# Substitutions in an antibody Fv modelled against a Bosea DUF2384 protein

The target is a DUF2384 domain-containing protein from Bosea, possibly just one domain of it.

Target sequence: MTEKFRHRSVVKNLSPEEAGQVILSIIEPRFASADVAYAWFRSEPLTGLSGRSALQLIAEGRAEAFLEYVEAIDAGVYA

Starting Fv, numbered sequentially along each chain: VH: EVQLVESGGGLVQPGGSLRLSCAASGFTFKYFSIHWVRQAPGKGLEWVARIRISNGNTRYADSVKGRFTISADTSKNTAYLQMNSLRAEDTAVYYCAKDVIPVDPGGMDVWGQGTLVTVSS VL: DIQMTQSPSSLSASVGDRVTITCRASQDLIDGGLNGLAWYQQKPGKAPKLLIYWASKLKSGVPSRFSGSGSGTDFTLTISSLQPEDFATYYCQQAKSDPWTFGQGTKVEIK

Backbone model:
Amino acid sequence: MTEKFRHRSVVKNLSPEEAGQVILSIIEPRFASADVAYAWFRSEPLTGLSGRSALQLIAEGRAEAFLEYVEAIDAGVYA
Amino acid sequence: EVQLVESGGGLVQPGGSLRLSCAASGFTFKYFSIHWVRQAPGKGLEWVARIRISNGNTRYADSVKGRFTISADTSKNTAYLQMNSLRAEDTAVYYCAKDVIPVDPGGMDVWGQGTLVTVSS
Amino acid sequence: DIQMTQSPSSLSASVGDRVTITCRASQDLIDGGLNGLAWYQQKPGKAPKLLIYWASKLKSGVPSRFSGSGSGTDFTLTISSLQPEDFATYYCQQAKSDPWTFGQGTKVEIK
């Protein structure tokens, strides 16, 4: 297991203001550019999370659930 | 500590130019937009311009379009407002601010202290 | 441009009062499933301070006596029990589309 799975708690108890920046720092390297990451962050419906975007999850206080979803994708659970 | 600090305000004659700076610290500059908002003495708030740091996209209020240019230098974590062809109605305190969440419809959570621009003959 | 109409333009209230300020947008402010509406407090000589964003989300560190409600075009800021430090001017602001626009402001004064 990578150290990534130990860092979900990094967004626990963070406000949306704080969590948005942290989550973008985690996901940006997976994309060709920051702009692609932003479009995904704001608008891409996440099928395993009832079609919510990453931004919507942060707005609902569910940043930890979002990171859980990302980790599950990395592990191939939603492949 | 998340912080924005404006500088460059002063007294200028009509038709003159002035460049404002907005120095940012304590957050990942490239993820956010920087906005300029002004407030004339005794008046309300007026949004002036924004720049999306990641791609350089800019937007302007109609009242300043063609006269003001917003820009940023990511190596210095600084945004700028170049103000040309200044008019008396541009007299205001100018604030810079950052958006609360990257690229979101939320608002502006961190503001600088403001810098006064006076355009007077 | 989205016009923001705020009312009242001023009000007088006593410490402990419930204060309600309204804001109406000329267009629906829904964007990405969120309301692009913020509320700010401004005291003389100071920069605006964000109180509420997404119409109802209290910014961290802001006292819980502040709340926001509404959706679409009609929004309300409520101060449940006015405190001495709450005498200020309040602005609503839409963040749905460029240019971002503010209401005219509501000055809250001590009676």
């Amino acid at each position: 297991m990578t150290e990534k799975f130990r860092h979900r708690s990094v967004v626990k108890n963070l406000s949306p203001e704080e969590a948005g920046q942290v989550i973008l720092s985690i996901i940006e390297p997976r994309f060709a550019s920051a702009d692609v990451a932003y479009a995904w962050f704001r608008s891409e419906p996440l099928t395993g999370l009832s079609g919510r975007s990453a931004l919507q999850l942060i707005a609902e206080g569910r940043a930890e659930a979002f990171l859980e979803y990302v980790e599950a994708i990395d592990a191939g659970v939603y492949a | 500590e998340v912080q924005l600090v404006e500088s460059g305000g002063g007294l200028v004659q009509p038709g003159g130019s002035l460049r404002l700076s907005c120095a940012a610290s304590g957050f990942t500059f490239k993820y956010f937009s920087i906005h300029w908002v002004r407030q004339a003495p005794g008046k309300g708030l007026e949004w002036v311009a924004r720049i999306r740091i990641s791609n350089g996209n800019t937007r302007y209020a109609d009242s300043v379009k063609g006269r003001f240019t917003i820009s940023a230098d990511t190596s210095k974590n600084t945004a700028y407002l170049q103000m040309n062809s200044l008019r008396a109605e541009d007299t205001a305190v100018y604030y810079c601010a950052k958006d609360v969440i990257p690229v979101d419809p939320g608002g502006m959570d961190v503001w600088g202290q403001g810098t006064l621009v006076t355009v007077s003959s | 441009d989205i016009q923001m109409t705020q009312s009242p333009s001023s009000l007088s209230a006593s410490v402990g009062d419930r204060v309600t300020i309204t804001c109406r947008a000329s267009q629906d402010l829904i964007d990405g499933g969120l309301n692009g509406l913020a509320w700010y407090q401004q005291k003389p000589g100071k920069a605006p301070k964000l109180l509420i964003y997404w119409a109802s989300k209290l910014k961290s560190g802001v006292p819980s006596r502040f709340s926001g409600s509404g959706s679409g075009t009609d929004f309300t800021l409520t101060i449940s029990s006015l405190q001495p430090e709450d005498f200020a001017t309040y602005y609503c602001q839409q963040a749905k589309s460029d240019p971002w626009t503010f209401g005219q402001g509501t000055k809250v004064e001590i009676k």

Every structure and outcome here is a computational prediction, with no binding measurement behind it.

## Trial 1: VH P102L

Pro102 in CDR-H3 packs against target Leu24. Replacing it with leucine is predicted to destabilize the complex relative to the starting design, which remains the incumbent. The variant cannot be placed reliably, so its contacts are unknown. Proline restricts the backbone, and the loop may depend on that rigidity.

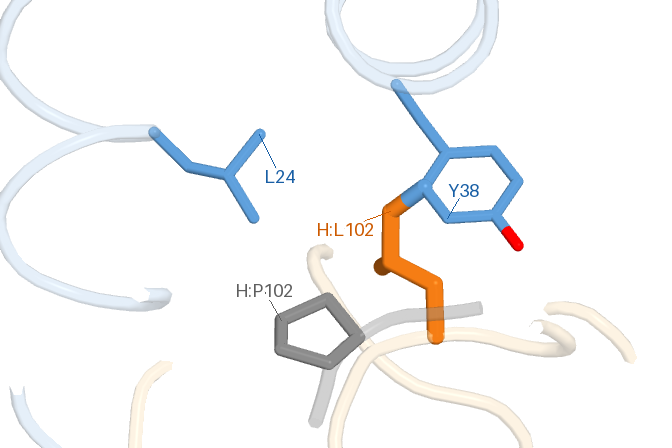
VH P102L near target Leu24 and Tyr38, with the old side chain gray, the new one orange and target residues blue. Only one of the repeated predictions is pictured each time, with dashes for its possible hydrogen bonds; the text counts only contacts that most of the models share.

## Trial 2: VH I101Y

Ile101 in CDR-H3, here changed to tyrosine, rests on target Pro16 and Glu17. Predicted binding is about the same, and the incumbent stays.

Tyrosine keeps those contacts and reaches target Leu55 and Ala59. However, VL Leu34 loses its packing on that same pair, and VL Gly32 loses a backbone hydrogen bond to target Gln56. The ring seems to take over surface that VL already covered.

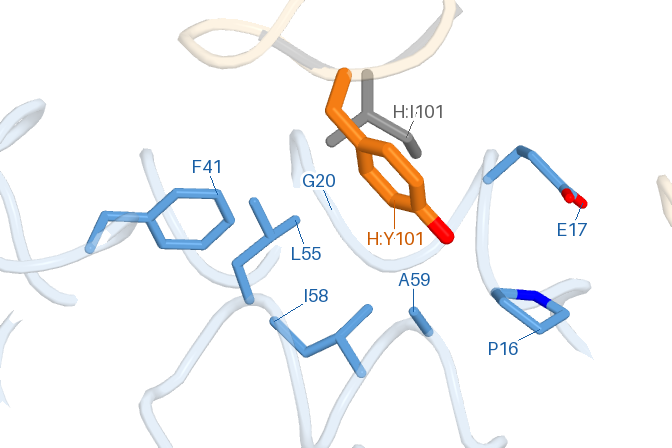
VH I101Y with target Pro16, Glu17, Leu55 and Ala59 among the residues shown.

## Trial 3: VH T28F

This substitution puts phenylalanine in place of CDR-H1 Thr28, which packs on target Gln21 and hydrogen-bonds to it through both side chain and backbone. The predicted stability of the complex hardly changes, so threonine stays.

Phenylalanine keeps the backbone bond and extends the packing to target Ser25, but has no hydroxyl for the side-chain bond. That loss, with some contacts lost in CDR-H3 and CDR-L1, may offset the added surface.

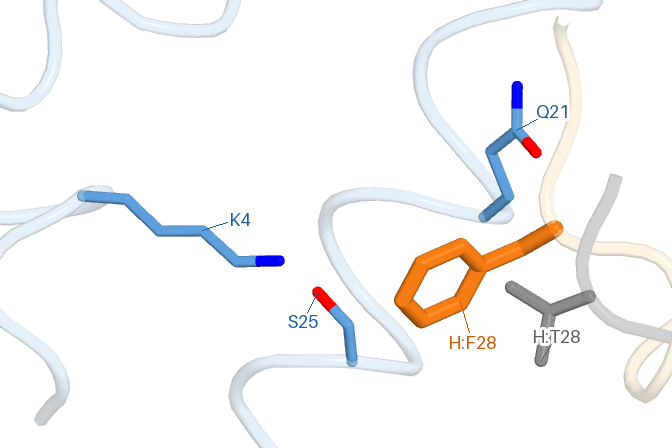
VH T28F beside target Lys4, Gln21 and Ser25.

## Trial 4: VH S54K

Ser54 in CDR-H2 hydrogen-bonds to target Asp35. With lysine there, predicted binding is weaker, and the incumbent is unchanged.

The modelled arrangement is too uncertain to assign contacts. Although lysine complements aspartate in charge, its long side chain may not fit where a small hydroxyl already reaches.

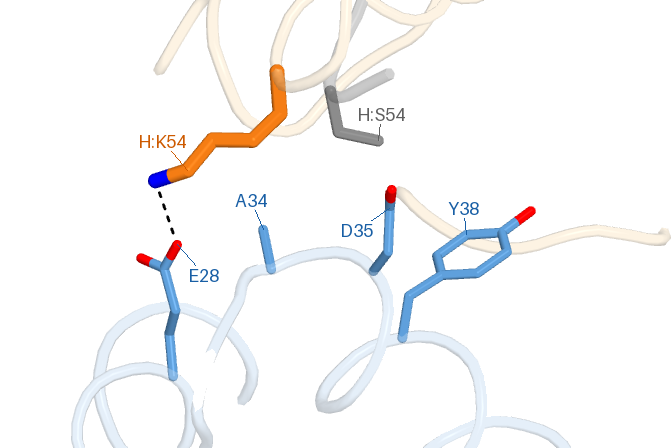
VH S54K near target Glu28, Ala34, Asp35 and Tyr38.

## Trial 5: VL G33D

Gly33 in CDR-L1 has no consistent contact with the target. Aspartate at this position is predicted to stabilize the complex, and the variant becomes the incumbent.

Asp33 forms a salt bridge with Arg52 in a target loop and hydrogen-bonds to target Gln56. Elsewhere, VH Asp104 gains a salt bridge with target Arg42. The benefit probably comes from placing a carboxylate near a positive charge without giving up a side-chain contact.

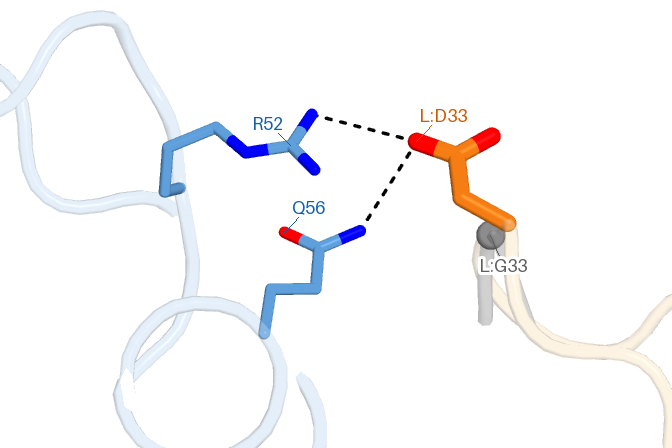
VL G33D with target Arg52 and Gln56.

## Trial 6: VL L34I

Leu34 in CDR-L1, which packs on target Leu55, is exchanged for its isomer isoleucine. The effect on predicted binding is roughly neutral, and leucine is retained.

Isoleucine, which branches closer to the backbone, makes no lasting target contact, and VH Asn55 also lets go of target Asp35. The contacts do not explain why these losses cost so little.

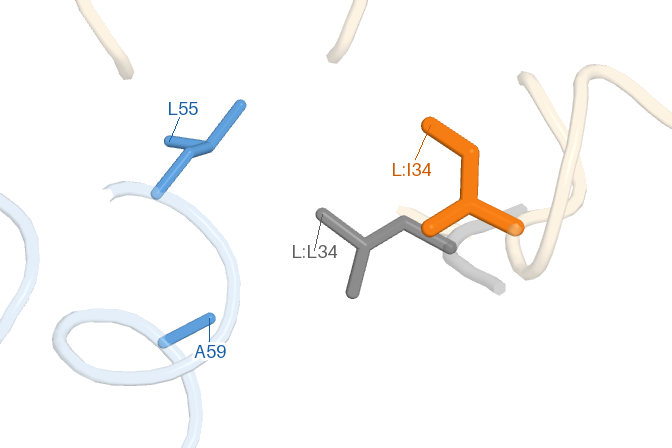
VL L34I next to target Leu55 and Ala59.

## Trial 7: VH P105L

Pro105 in CDR-H3 only grazes target Arg42. Changing it to leucine gives stronger predicted binding, and the substitution is carried forward.

Leucine is just as marginal a contact, so direct packing does not explain the gain. Elsewhere, VH Arg52 packs on target Tyr38 while VH Tyr31, Ser54 and Val103 stop doing so. VH Tyr31 also gains packing on target Glu28, and VH Ser54 on target Ala34. Removing proline may let the loop settle differently.

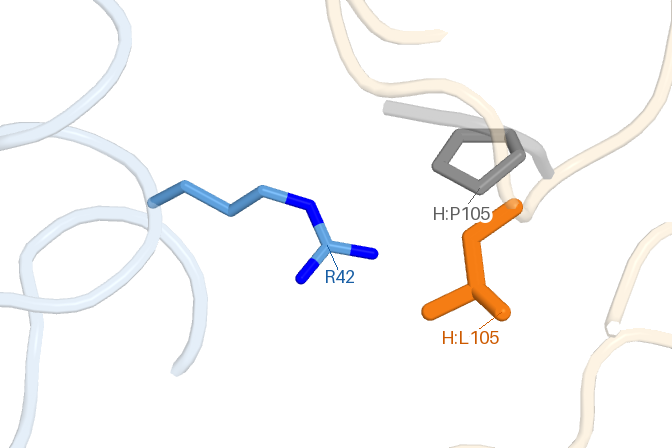
VH P105L near target Arg42.

## Trial 8: VL K59E

Lys59 in CDR-L2 lies against target Glu17. Reversing its charge with glutamate is predicted to destabilize the complex severely, so the incumbent stands.

No dependable model of this complex emerges. Repulsion between neighboring carboxylates is a plausible cause, especially as target Glu17 also meets VH Val100, VH Ile101, VL Tyr53 and VL Ser60 in the starting design.

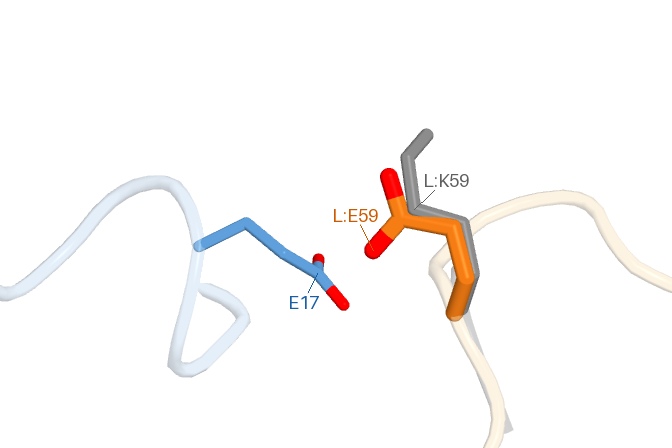
VL K59E near target Glu17, with the variant laid onto the earlier design's pose.

## Trial 9: VL G32L

In the incumbent, CDR-L1 Gly32 has no persistent target contact. Substituting leucine is predicted to stabilize the complex, making this variant the new incumbent.

Leu32 packs on target Arg42 and Gln56, and its backbone hydrogen-bonds to the latter. VH Arg52 also gains a hydrogen bond to target Tyr38. Arginine and glutamine have hydrocarbon segments below their polar tips, which likely give leucine a surface that glycine could not cover.

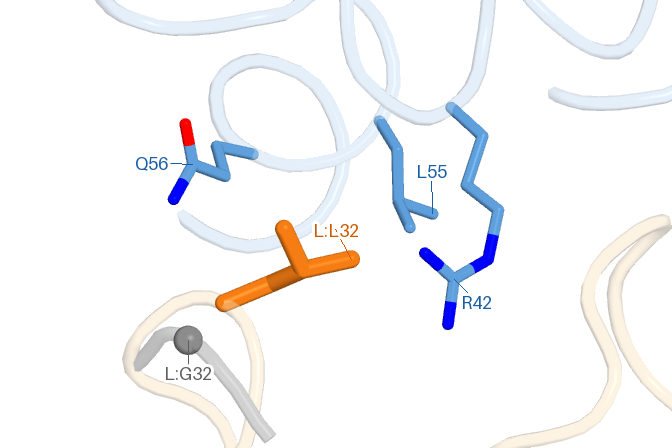
VL G32L with target Arg42, Leu55 and Gln56.

## Trial 10: VL S60H

Ser60 in CDR-L2 hydrogen-bonds to target Glu17 through its hydroxyl and its backbone. With histidine in its place, predicted binding is essentially unchanged, and serine stays.

Histidine preserves the backbone bond but exchanges the side-chain bond for packing on target Ser15, apparently an even trade.

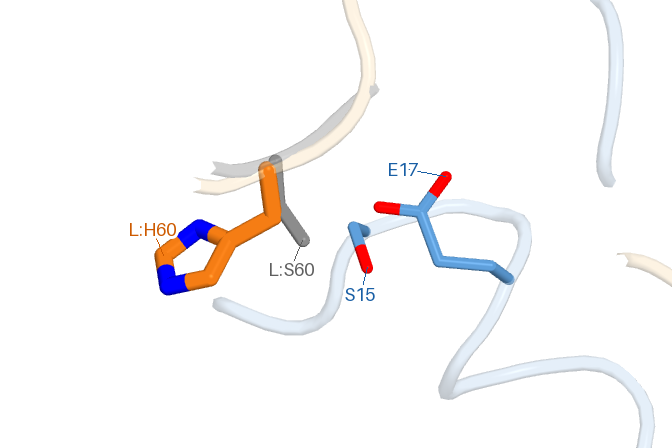
VL S60H beside target Ser15 and Glu17.

## Trial 11: VH R52I

VH Arg52 in CDR-H2 packs on target Tyr38 and hydrogen-bonds to it. Predicted binding is much weaker with isoleucine, which is not adopted.

The shorter, nonpolar side chain no longer holds any target residue. VH Thr28 also loses its hold on target Gln21, and new packing by CDR-H3 and VL Tyr53 evidently fails to compensate. Arginine's reach and flat, polar tip probably help seat VH against the tyrosine.

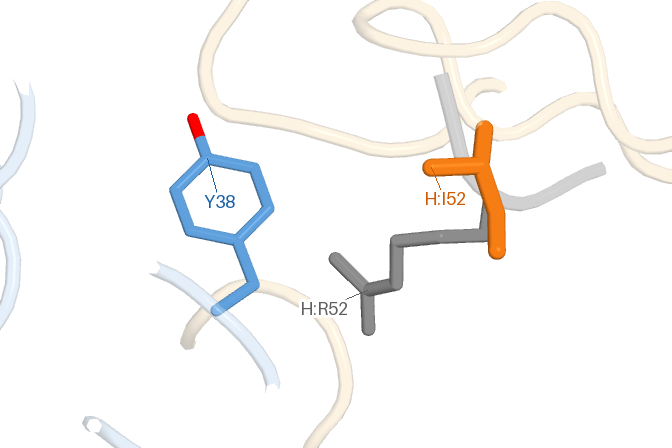
VH R52I with target Tyr38.

## Trial 12: VH D104Q

Asp104 in CDR-H3 just brushes target Tyr38 in the incumbent. Its replacement by glutamine is predicted to destabilize the complex, so aspartate is kept.

Glutamine finds no regular partner on the target, although VH Val103 gains packing on target Tyr38 and Phe41. The direct contacts leave the decline unexplained. The negative charge may matter near target Arg42, which Asp104 paired with in trial 5.

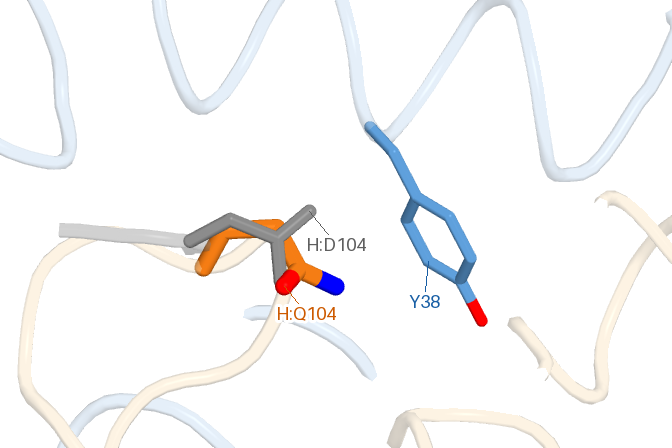
VH D104Q near target Tyr38.

## Trial 13: VH V103S

Val103 in CDR-H3, here changed to serine, packs on target Arg42 and Leu55. Predicted binding is stronger, and the variant takes over as incumbent.

Ser103 still packs on target Leu55 and now makes backbone hydrogen bonds to target Tyr38 and Arg42. VH Pro102 gains packing on target Tyr38, and VL Lys57 bonds to the backbone of target Ala59. A smaller, unbranched side chain may let the loop's main chain approach its polar partners.

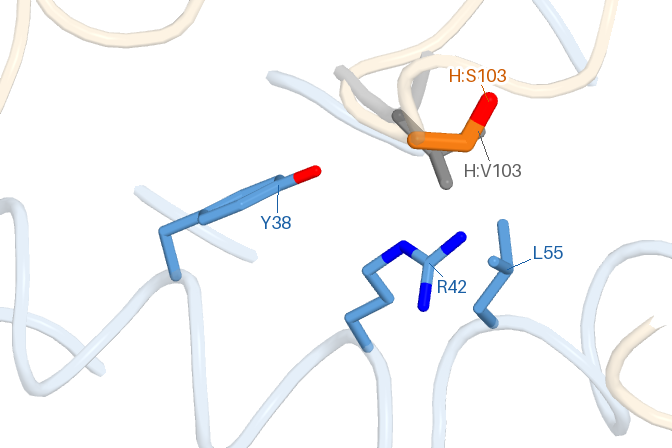
VH V103S with target Tyr38, Arg42 and Leu55.

## Trial 14: VH R52Y

This trial puts tyrosine at VH Arg52, which in the present incumbent packs on target Tyr38. The substitution is predicted to destabilize the complex, and arginine remains.

Tyrosine packs on target Asp35 as well as Tyr38, while VL Lys57 loses its bond to target Ala59. Reaching Tyr38 is apparently not enough. Both isoleucine and tyrosine remove a positive charge near target Asp35, which may contribute to both declines.

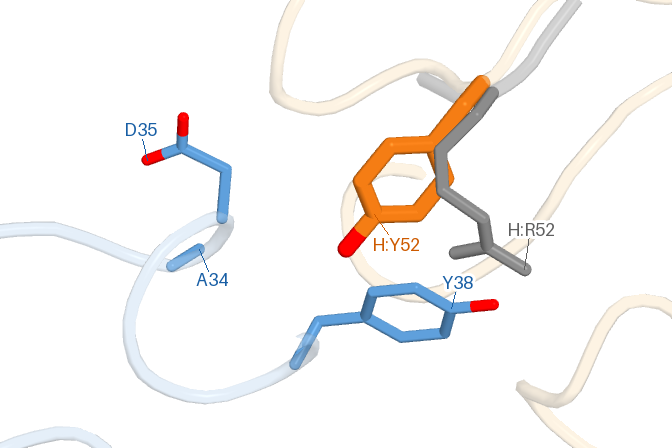
VH R52Y near target Ala34, Asp35 and Tyr38.

## Trial 15: VH Y31I

Tyr31 in CDR-H1 lies along a target helix, packing on Gln21, Leu24, Ser25 and Glu28 and hydrogen-bonding to Glu28. Isoleucine here makes predicted binding weaker, leaving the incumbent in place.

It touches only target Gln21 and Leu24, and VH Thr28 loses its side-chain bond to Gln21. Tyrosine's length and hydroxyl are probably what let it span successive helical turns.

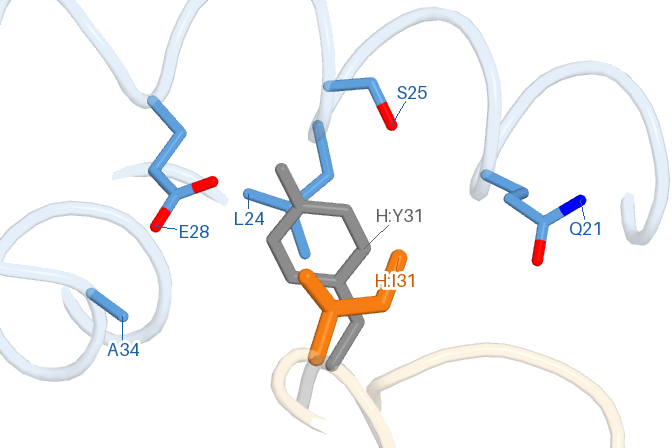
VH Y31I against target Gln21, Leu24, Ser25, Glu28 and Ala34.

## Trial 16: VH F27R

Phe27 in CDR-H1 makes only glancing contact with target Gln21. Arginine in its place is predicted to destabilize the complex and is not carried forward.

Arg27 does not engage the target, VH Thr28 loses its hydrogen bonds to target Gln21, and VH Tyr31 slips off target Ser25. Phenylalanine here commonly supports CDR-H1 from within, so the cost may come from disturbing the loop.

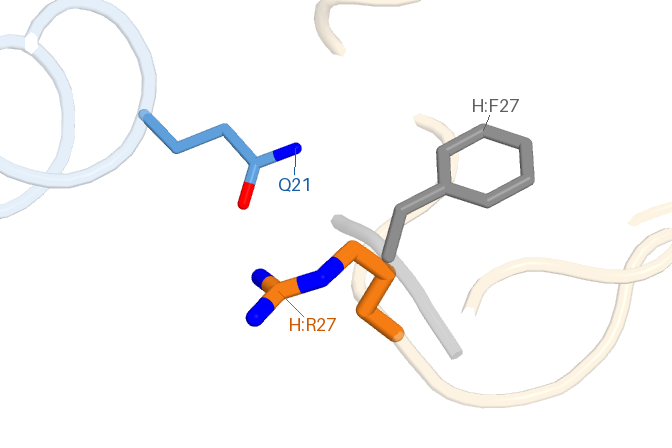
VH F27R near target Gln21.

## Final design

The best design is the incumbent from trial 13, carrying VH V103S/P105L and VL G32L/G33D. Its predicted binding is much stronger than that of the starting Fv, and its interface is modelled with confidence.

Final sequence: VH: EVQLVESGGGLVQPGGSLRLSCAASGFTFKYFSIHWVRQAPGKGLEWVARIRISNGNTRYADSVKGRFTISADTSKNTAYLQMNSLRAEDTAVYYCAKDVIPSDLGGMDVWGQGTLVTVSS VL: DIQMTQSPSSLSASVGDRVTITCRASQDLIDLDLNGLAWYQQKPGKAPKLLIYWASKLKSGVPSRFSGSGSGTDFTLTISSLQPEDFATYYCQQAKSDPWTFGQGTKVEIK

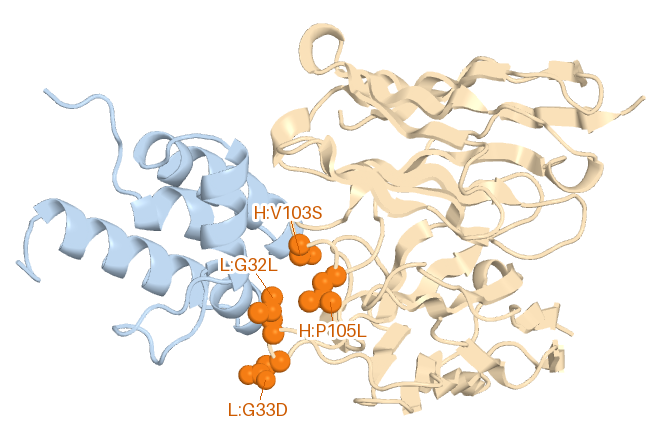
The whole final complex, with the target pale blue, the Fv pale orange and the side chains that differ from the start as orange spheres.

## What the target wants from a binder

Around target Arg42, Arg52 and Gln56, the predictions favor acidic side chains alongside hydrophobic packing. VL Asp31 and Asp33 pair with the arginines, and VL Leu32 covers target Arg42 and Gln56. Nearby, VL Leu34 and Trp54 rest on target Leu55 and Ala59, and further bulk from VH position 101 brings no predicted gain.

Around target Asp35 and Tyr38, they favor arginine at VH position 52 and small hydrogen-bonding residues such as VH Ser54 and Ser103. The helix running from target Gln21 to Glu28 suits the long aromatic side chain of VH Tyr31, with VH Lys30 supplying a salt bridge. Target Glu17 is met by hydrogen bonds from VL Tyr53 and Ser60 and packing from VL Lys59.

The predictions argue most strongly against glutamate at VL position 59 and isoleucine at VH position 52, and also against lysine at VH position 54. Residues with little target contact still need care: the models favor keeping VH Phe27 and Asp104. Proline has to be judged by position, since it is preferred to leucine at VH position 102, while the reverse holds at 105.